# Reading an antibody interface, one mutation at a time

The target was a DUF4404 domain-containing protein from Roseimaritima, possibly just one domain of it, and the binder was an antibody Fv.

Target sequence: MTNERLNALLTALHAELESAETLDEQQAAQLKQTLDELKEKLPEEEAESGLVSRLRESAQQFEETHPQLTHTIGSLADALAQIGI

Starting design: VH: QVQLPESGPRLVKPSETLSLTCSVSGESISNSSFGWTWIRQHPGKGLEWIGNIQYDGSTNYSPSLKTRLTISIDTSKNQFYLRLNSATAADTAVYYCARDVLLQLEGGTIVIDIDVWGQGTTVTVSS VL: DIVMTQSPLSLPVTPGEPASISCRSSQSLRYSIALSLLDWYLQKPGQSPQLLIYLGSFQDSGVPDRFSGSGSGTYFTLKISRVEAEDVGVYYCMQSRQLPLTFGQGTKVEIK

This is the structural model for those sequences.
């Protein structure tokens, strides 16, 4: 996995979040904040392991109601772990 | 800059083994972000995936070739290899080595794309 | 195996005009709502293939903005907004949703 492909996954998750229907506003805002922090910190190599934990928590919140979103969140979390975050 | 020159004999007799080497420079073949792939192109035709290998020696082979095919890796030389036994005229092609970008998941590995290609080497199988 | 079918197989173009190439897969290539495991490659005359588009719609580094990929599921399009003479060659789609990796037949783009 490369940073360019990670950024593509991040962009896709942003698009999926914006297009998703019936999201809980607080859960969506928390995920959006996590994605915004990743977008800012990843190019500077300042991303922290706590961001992976927050992604996995978001996946749990959407697991039964939004399985496709959960899959995308999980893929991003796995990709970040692959590069050692 | 990553480069993937292919080398090996350009003429192979029928029934003999087709053997090629890909020498990787500009990237460690041990980097788990990448896989290492052979692709061929028959004269005047399209592209055919042959198989790939990762640094740990795990391989995936095209089902149409797997009974004759061995792909191997030598991380100390930063090289990977193609061996295709019992060559026939149908194996005449341009052979490319290439780099896969991998997404490694708990349930398996996904190839995202093939981002770097060698220049290709023509192998002719003829009497 | 997933069969990839390209259309057209031959595409004569005039520089400055748009061009469009389609690719159809026998099975869904969807990875997520926004991503498909579908790439586009260009093989210029006498050269190796080069990656243009990955994950359905993302440009590889250094690829001009005039190239765009779109589509989802089983139908995909590569568009060139304004064809240049250097864009001639054979375009291939490839799926990586499952092994073996498979390519379309290629679309030969040439100046008419």
């Amino acid at each position: 996995m490369t940073n360019e492909r990670l950024n593509a996954l991040l962009t896709a998750l942003h698009a999926e979040l914006e297009s998703a229907e019936t999201l809980d506003e607080q859960q969506a805002a928390q995920l959006k904040q996590t994605l915004d922090e990743l977008k800012e910190k990843l190019p500077e190599e300042e991303a922290e392991s706590g961001l992976v934990s927050r992604l996995r928590e978001s996946a749990q919140q959407f697991e039964e109601t939004h399985p496709q979103l959960t899959h995308t969140i999980g893929s991003l979390a796995d990709a970040l772990a692959q590069i050692g975050i | 800059q990553v480069q993937l020159p292919e080398s090996g004999p350009r003429l192979v007799k029928p029934s003999e083994t087709l053997s090629l080497t890909c020498s990787v420079s500009g990237e460690s073949i041990s980097n788990s972000s990448f896989g290492w792939t052979w692709i061929r192109q028959h004269p005047g035709k399209g592209l055919e995936w042959i198989g790939n290998i990762q640094y740990d020696g795990s391989t995936n082979y095209s089902p149409s070739l797997k009974t004759r095919l061995t792909i191997s890796i030598d991380t100390s030389k930063n090289q990977f290899y193609l061996r295709l036994n019992s060559a026939t005229a149908a194996d005449t092609a341009v052979y490319y080595c290439a780099r896969d970008v991998l997404l490694q998941l708990e349930g398996g590995t996904i190839v995202i794309d093939i981002d770097v290609w060698g220049q290709g080497t023509t192998v002719t199988v003829s009497s | 195996d997933i069969v990839m079918t390209q259309s057209p197989l031959s595409l004569p173009v005039t520089p400055g005009e748009p061009a469009s190439i389609s690719c159809r897969s026998s099975q869904s290539l969807r990875y997520s709502i926004a991503l498909s495991l579908l790439d586009w490659y260009l093989q210029k005359p006498g050269q190796s293939p080069q990656l243009l588009i990955y994950l359905g719609s993302f440009q590889d580094s250094g690829v001009p903005d005039r190239f765009s990929g779109s589509g989802s599921g089983t139908y995909f399009t590569l568009k060139i907004s304004r064809v240049e003479a250097e864009d001639v060659g054979v375009y291939y789609c490839m799926q990586s949703r499952q092994l073996p990796l498979t390519f379309g037949q290629g679309t030969k783009v040439e100046i008419k």

All structures and effects on binding here were computed, and none was tested experimentally. Binder residues carry H: (heavy) or L: (light), numbered sequentially along each chain; unprefixed residues belong to the target.

Initially, CDR-H1 and CDR-H3 met the target's N-terminal Met1 and Thr2, while CDR-H3 also reached helical Arg5, Asp78, Ala79 and Gln82. The light chain lay along the helix from Glu4 to Glu16 and touched Gln68, His71 and Ser75. Each trial modified the best design so far, called the working design.

## Trial 1: CDR-H1 and CDR-H3

H:p.Ser33Phe and H:p.Leu102Ile changed two residues that hydrogen-bonded to Met1's backbone. With both made, predicted binding fell sharply. No reliable pose emerged; a bulky ring or a β-branched side chain may have disturbed the backbone pairing.

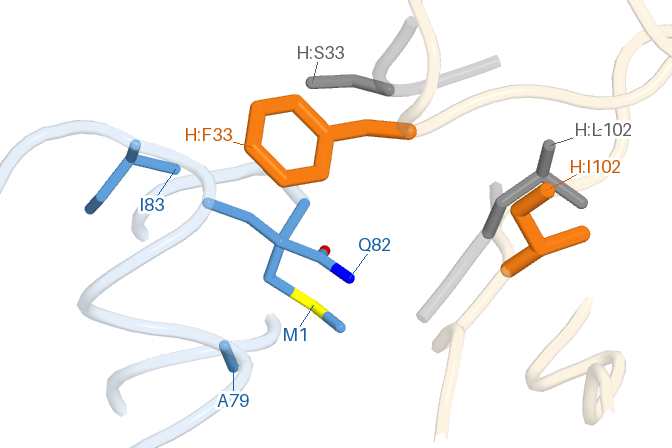
H:p.Ser33Phe and H:p.Leu102Ile near Met1 and Gln82, with old side chains gray, new ones orange and target residues blue. Here and below, any dashes link polar atoms that lie close in one sampled model; only those that persist from model to model count as bonds in the text.

## Trial 2: CDR-H3

H:p.Leu102Tyr altered a residue paired backbone-to-backbone with Met1. Predicted binding improved, and this became the working design. Tyrosine kept that pairing and added a backbone hydrogen bond to Gln82, while H:Val101 gained packing against Met1 and Thr2, and H:Leu103 against Asp78. The ring probably helped indirectly, by settling the loop.

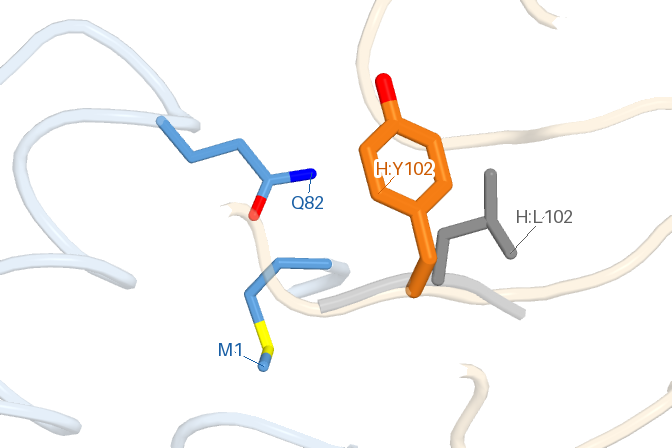
H:p.Leu102Tyr beside Met1 and Gln82.

## Trial 3: CDR-H3, CDR-L1 and CDR-L2

H:p.Ile112Leu, L:p.Tyr31Asn and L:p.Ser61Asp came together. The isoleucine had contacted Met1 and Arg5, the tyrosine His71 and Ser75, and the serine, faintly, Glu4. The prediction: a far worse binder. The pose moved, H:Leu112 traded Arg5 for Leu9, and L:Asn31 made no lasting contact. Losing the aromatic ring was one plausible cause.

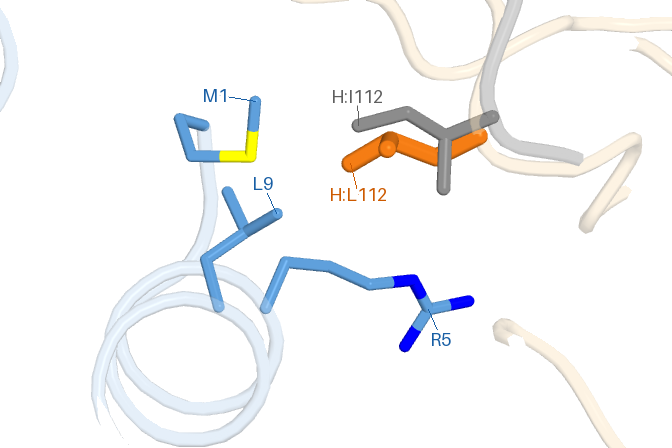
H:p.Ile112Leu near Met1, Arg5 and Leu9, with the old binder overlaid on the new pose.

## Trial 4: CDR-H2

H:p.Gln54Tyr replaced a residue without steady target contact. It was expected to weaken binding. The tyrosine also stayed clear of the target, yet H:Tyr102 lost its backbone bonds to Met1 and Gln82, suggesting an indirect disturbance of CDR-H3.

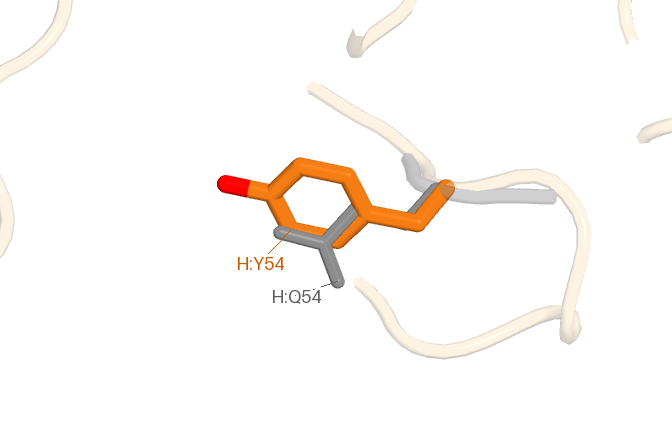
H:p.Gln54Tyr, with the old binder overlaid on the new pose and no target residue close enough to draw.

## Trial 5: CDR-L1 and CDR-L2

L:p.Ala34Trp and L:p.Phe58Leu changed residues resting on Ala12 and on Ala8 and Thr11, respectively. With this pair, modelled binding dropped steeply. Tryptophan reached Leu13, Glu16 and Leu69 but left Ala12, and leucine retained only Ala8. Despite the new contacts, the fit along the helix may have deteriorated.

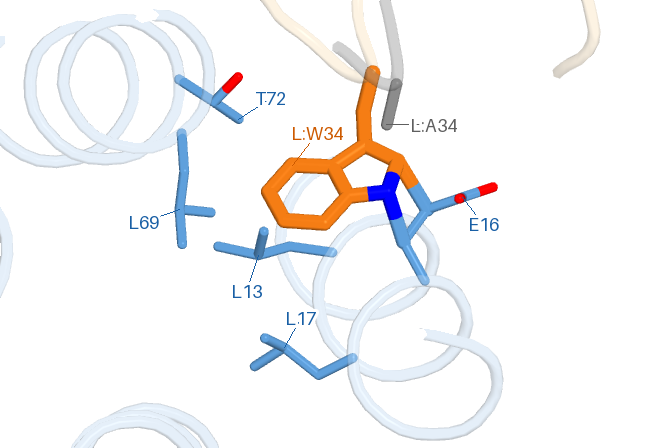
L:p.Ala34Trp among Leu13, Glu16 and Leu69, with the old binder overlaid on the new pose.

## Trial 6: CDR-H3 and CDR-L1

H:p.Gln104Ser, H:p.Ile112Tyr and L:p.Tyr31Asn altered residues touching Gln82, Met1 and Arg5, and His71 and Ser75, respectively. Predicted binding suffered badly. The binder shifted, with H:Ser104 bonding to Lys41, H:Tyr112 keeping only Arg5 and L:Asn31 disengaged. Several anchors apparently failed together.

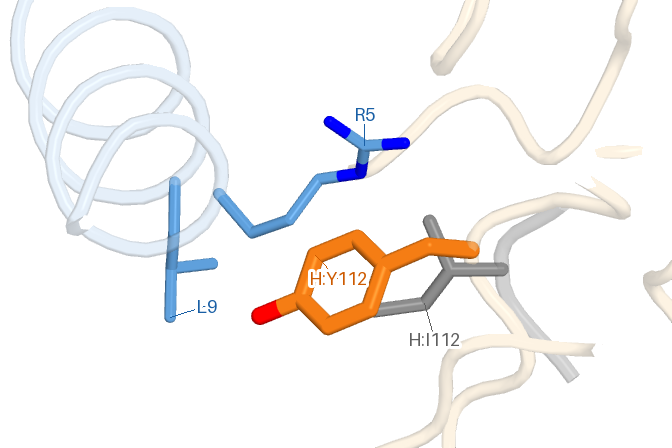
H:p.Ile112Tyr near Arg5 and Leu9, with the old binder overlaid on the new pose.

## Trial 7: CDR-H1 and CDR-H3

H:p.Ser33Lys, H:p.Gln104Phe and H:p.Leu105Asp replaced residues that bonded to Met1, bonded to Gln82 and grazed Asp78, respectively. The modelled result: a worse binder. H:Lys33 kept the backbone pairing, but H:Phe104 only packed against Gln82, and H:Leu103 lost Asp78 and Ala79. Repulsion between H:Asp105 and Asp78 could have displaced the loop.

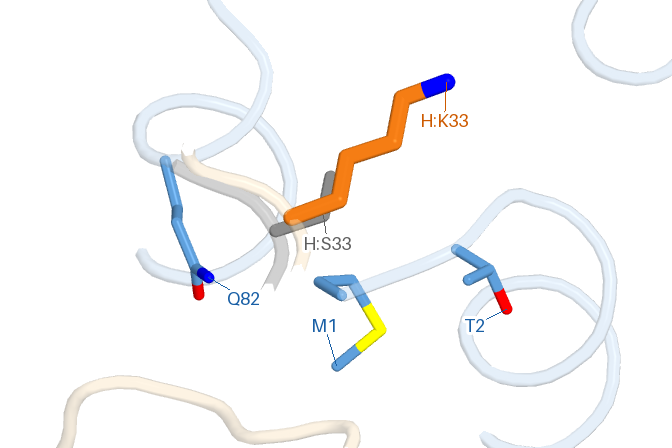
H:p.Ser33Lys beside Met1, Thr2 and Gln82.

## Trial 8: CDR-H3

H:p.Tyr102Leu restored the original leucine, alongside H:p.Gln104Lys. Both outgoing residues had backbone bonds to Gln82, and the tyrosine also to Met1. The pair was expected to reduce binding. Those bonds survived, but the neighboring packing gained in trial 2 vanished, consistent with tyrosine supporting the loop's shape.

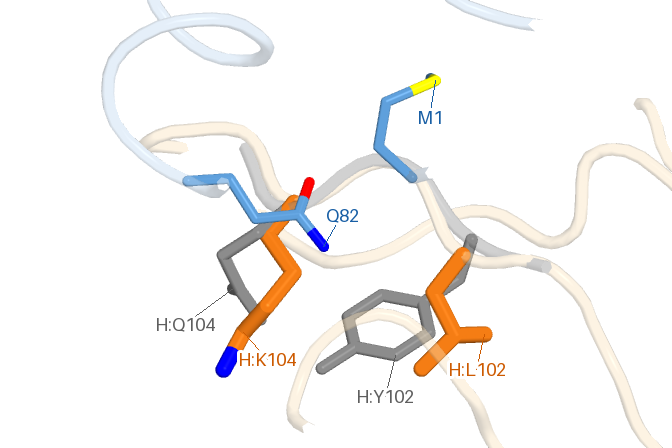
H:p.Tyr102Leu and H:p.Gln104Lys near Met1 and Gln82.

## Trial 9: CDR-L1

L:p.Tyr31Ser and L:p.Leu35Met changed the residues covering His71 and Ser75, and Leu9 and Ala12. With both in place, predicted binding went far down. The pose shifted, serine found no stable partner, and methionine held only Ala12. Serine was probably too short to substitute for the ring.

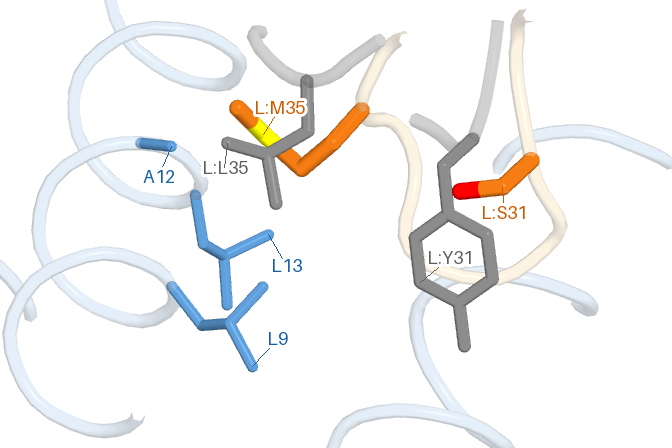
L:p.Leu35Met and L:p.Tyr31Ser, with Leu9, Ala12 and Leu13 drawn and the old binder overlaid on the new pose.

## Trial 10: CDR-H1 and CDR-L2

H:p.Phe34Leu removed a ring from Thr2, L:p.Leu55Ile altered a marginal Ala8 contact, and L:p.Phe58Leu removed a ring from Ala8 and Thr11. Computed binding suffered severely. The complex could not be placed confidently, perhaps because two broad packing surfaces shrank at once.

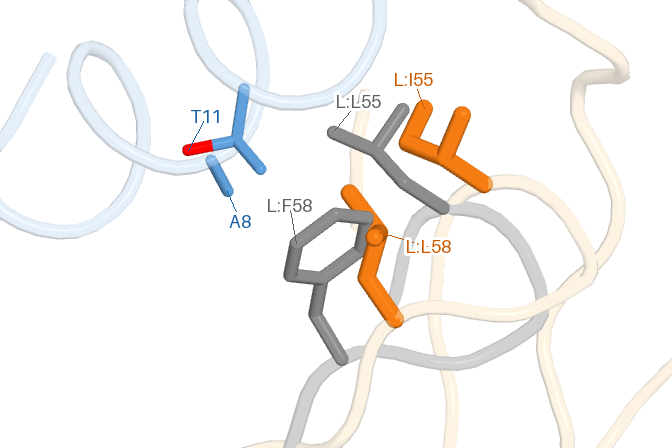
L:p.Phe58Leu and L:p.Leu55Ile near Ala8 and Thr11.

## Trial 11: CDR-L1 and CDR-L2

L:p.Ala34Leu enlarged a residue on Ala12, while L:p.Asp60Leu removed an acid that paired with Arg5 but sat near the like-charged Glu4. The prediction: a better binder, and the next working design. L:Leu34 covered Ala12 and Ala15, L:Leu60 merely brushed Glu4 and Arg5, and H:Asp115 gained a salt bridge to Arg5. Added hydrophobic coverage, relieved repulsion or both could explain the gain.

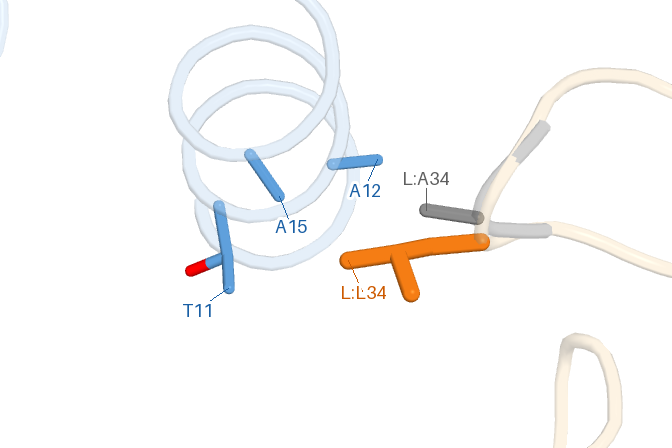
L:p.Ala34Leu against Thr11, Ala12 and Ala15.

## Trial 12: CDR-H2 and CDR-H3

H:p.Tyr55Ser, H:p.Leu105Arg and H:p.Glu106Lys were combined; of the old residues, only the leucine steadily touched the target, at Asp78. The set was expected to improve binding and was carried forward. H:Arg105 formed a salt bridge with Asp78 and a hydrogen bond to Ser75, H:Lys106 skimmed Asp78, and H:Ser55 stayed away. Charge complementarity was the likeliest reason, although no mutation was tested alone.

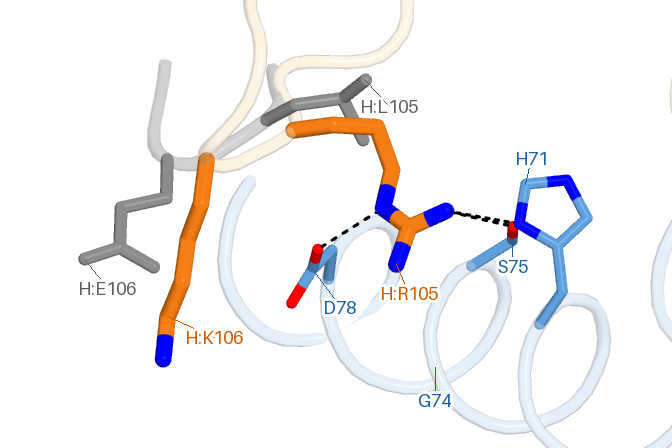
H:p.Leu105Arg and H:p.Glu106Lys near His71, Ser75 and Asp78.

## Trial 13: CDR-H3

H:p.Gln104Trp changed a residue that bonded to Gln82 through its backbone. Predicted binding stayed about level, so glutamine was retained. Tryptophan kept the bond and added packing on Gln82, suggesting that the extra bulk was tolerated but contributed little.

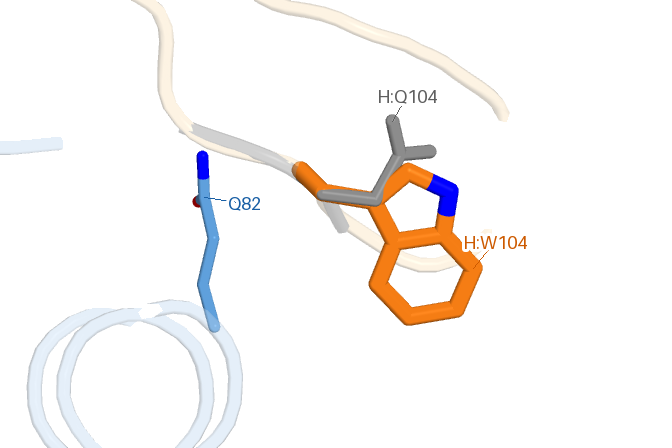
H:p.Gln104Trp beside Gln82.

## Trial 14: CDR-H3, CDR-L1 and CDR-L2

H:p.Asp113Phe, L:p.Tyr31Glu and L:p.Ser61Lys replaced, respectively, a salt-bridge partner of Arg5, the ring on His71 and Ser75, and a residue backbone-bonded to Glu4. Modelled binding suffered greatly. No dependable pose remained, plausibly because the salt bridge and the ring disappeared together.

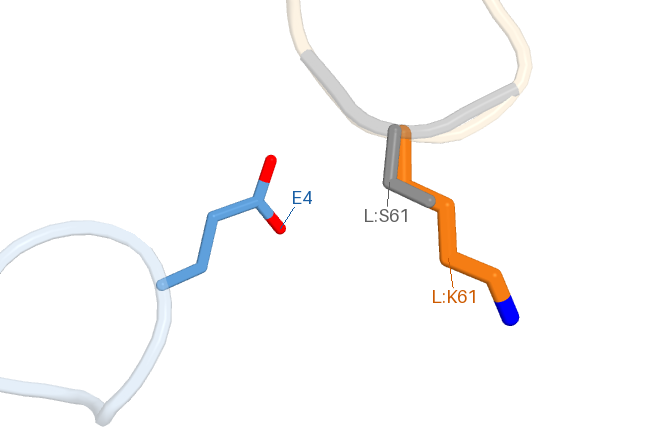
L:p.Ser61Lys near Glu4, with the variant overlaid on the earlier design's pose.

## Trial 15: CDR-H3

H:p.Leu103Pro replaced a side chain packed among Met1, Ser75, Asp78 and Ala79. The computed verdict: a much worse binder. The pose became uncertain. Proline probably both sacrificed that packing and constrained a backbone whose neighbors bonded to Met1 and Gln82.

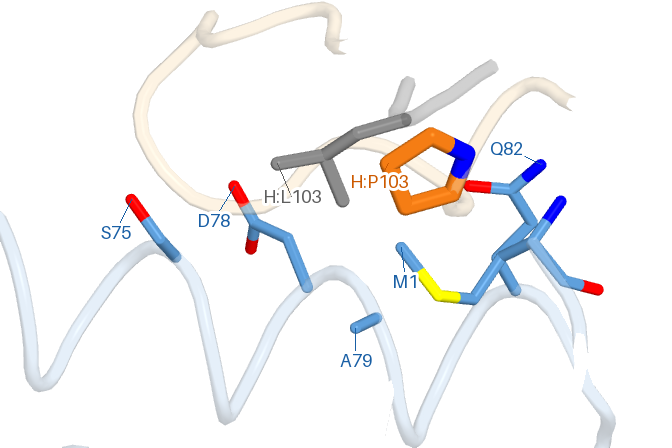
H:p.Leu103Pro among Met1, Ser75, Asp78 and Ala79, with the variant overlaid on the earlier design's pose.

## Trial 16: CDR-H3 and CDR-L2

H:p.Tyr102Thr and L:p.Ser61Arg altered residues with backbone bonds to Met1 and Gln82, and to Glu4, respectively. They were expected to weaken binding. Those bonds persisted, but H:Val101 lost Met1, H:Ile112 lost Arg5 and L:Arg30 lost Gln68. As in trial 8, removing the tyrosine may have loosened nearby packing.

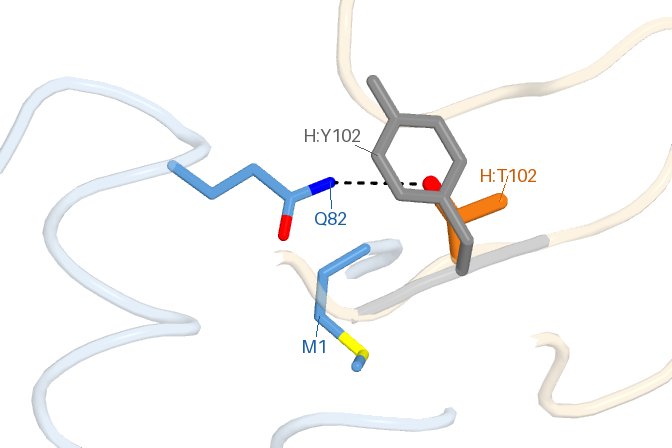
H:p.Tyr102Thr beside Met1 and Gln82.

## What this target wants

The best design came from trial 12 and carried H:p.Tyr55Ser, H:p.Leu102Tyr, H:p.Leu105Arg, H:p.Glu106Lys, L:p.Ala34Leu and L:p.Asp60Leu. It had a confidently modelled interface and was predicted to bind far better than the start.

Final design: VH: QVQLPESGPRLVKPSETLSLTCSVSGESISNSSFGWTWIRQHPGKGLEWIGNIQSDGSTNYSPSLKTRLTISIDTSKNQFYLRLNSATAADTAVYYCARDVYLQRKGGTIVIDIDVWGQGTTVTVSS VL: DIVMTQSPLSLPVTPGEPASISCRSSQSLRYSILLSLLDWYLQKPGQSPQLLIYLGSFQLSGVPDRFSGSGSGTYFTLKISRVEAEDVGVYYCMQSRQLPLTFGQGTKVEIK

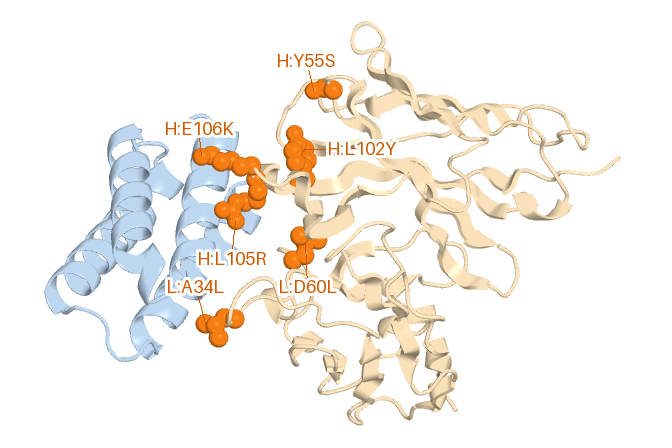
The whole final complex, with the target pale blue, the binder pale orange and side chains differing from the start as orange spheres.

The predictions favored backbone hydrogen bonds to Met1 and Gln82, with serine at H:33, tyrosine at H:102 and leucine packing at H:103. They favored complementary charges: arginine at H:105 facing Asp78, and aspartates at H:113 and H:115 facing Arg5. They also favored leucines at L:34 and L:35 around Ala12, and aromatic rings at L:31 on His71 and Ser75, L:58 on Ala8 and Thr11, and H:34 on Thr2. Most of these preferences were inferred from combined mutations or modelled contacts.

The predictions argued against proline at H:103 and tyrosine at H:54 and, less directly, against tryptophan at L:34, acids near Glu4 or Asp78, and giving up L:Tyr31.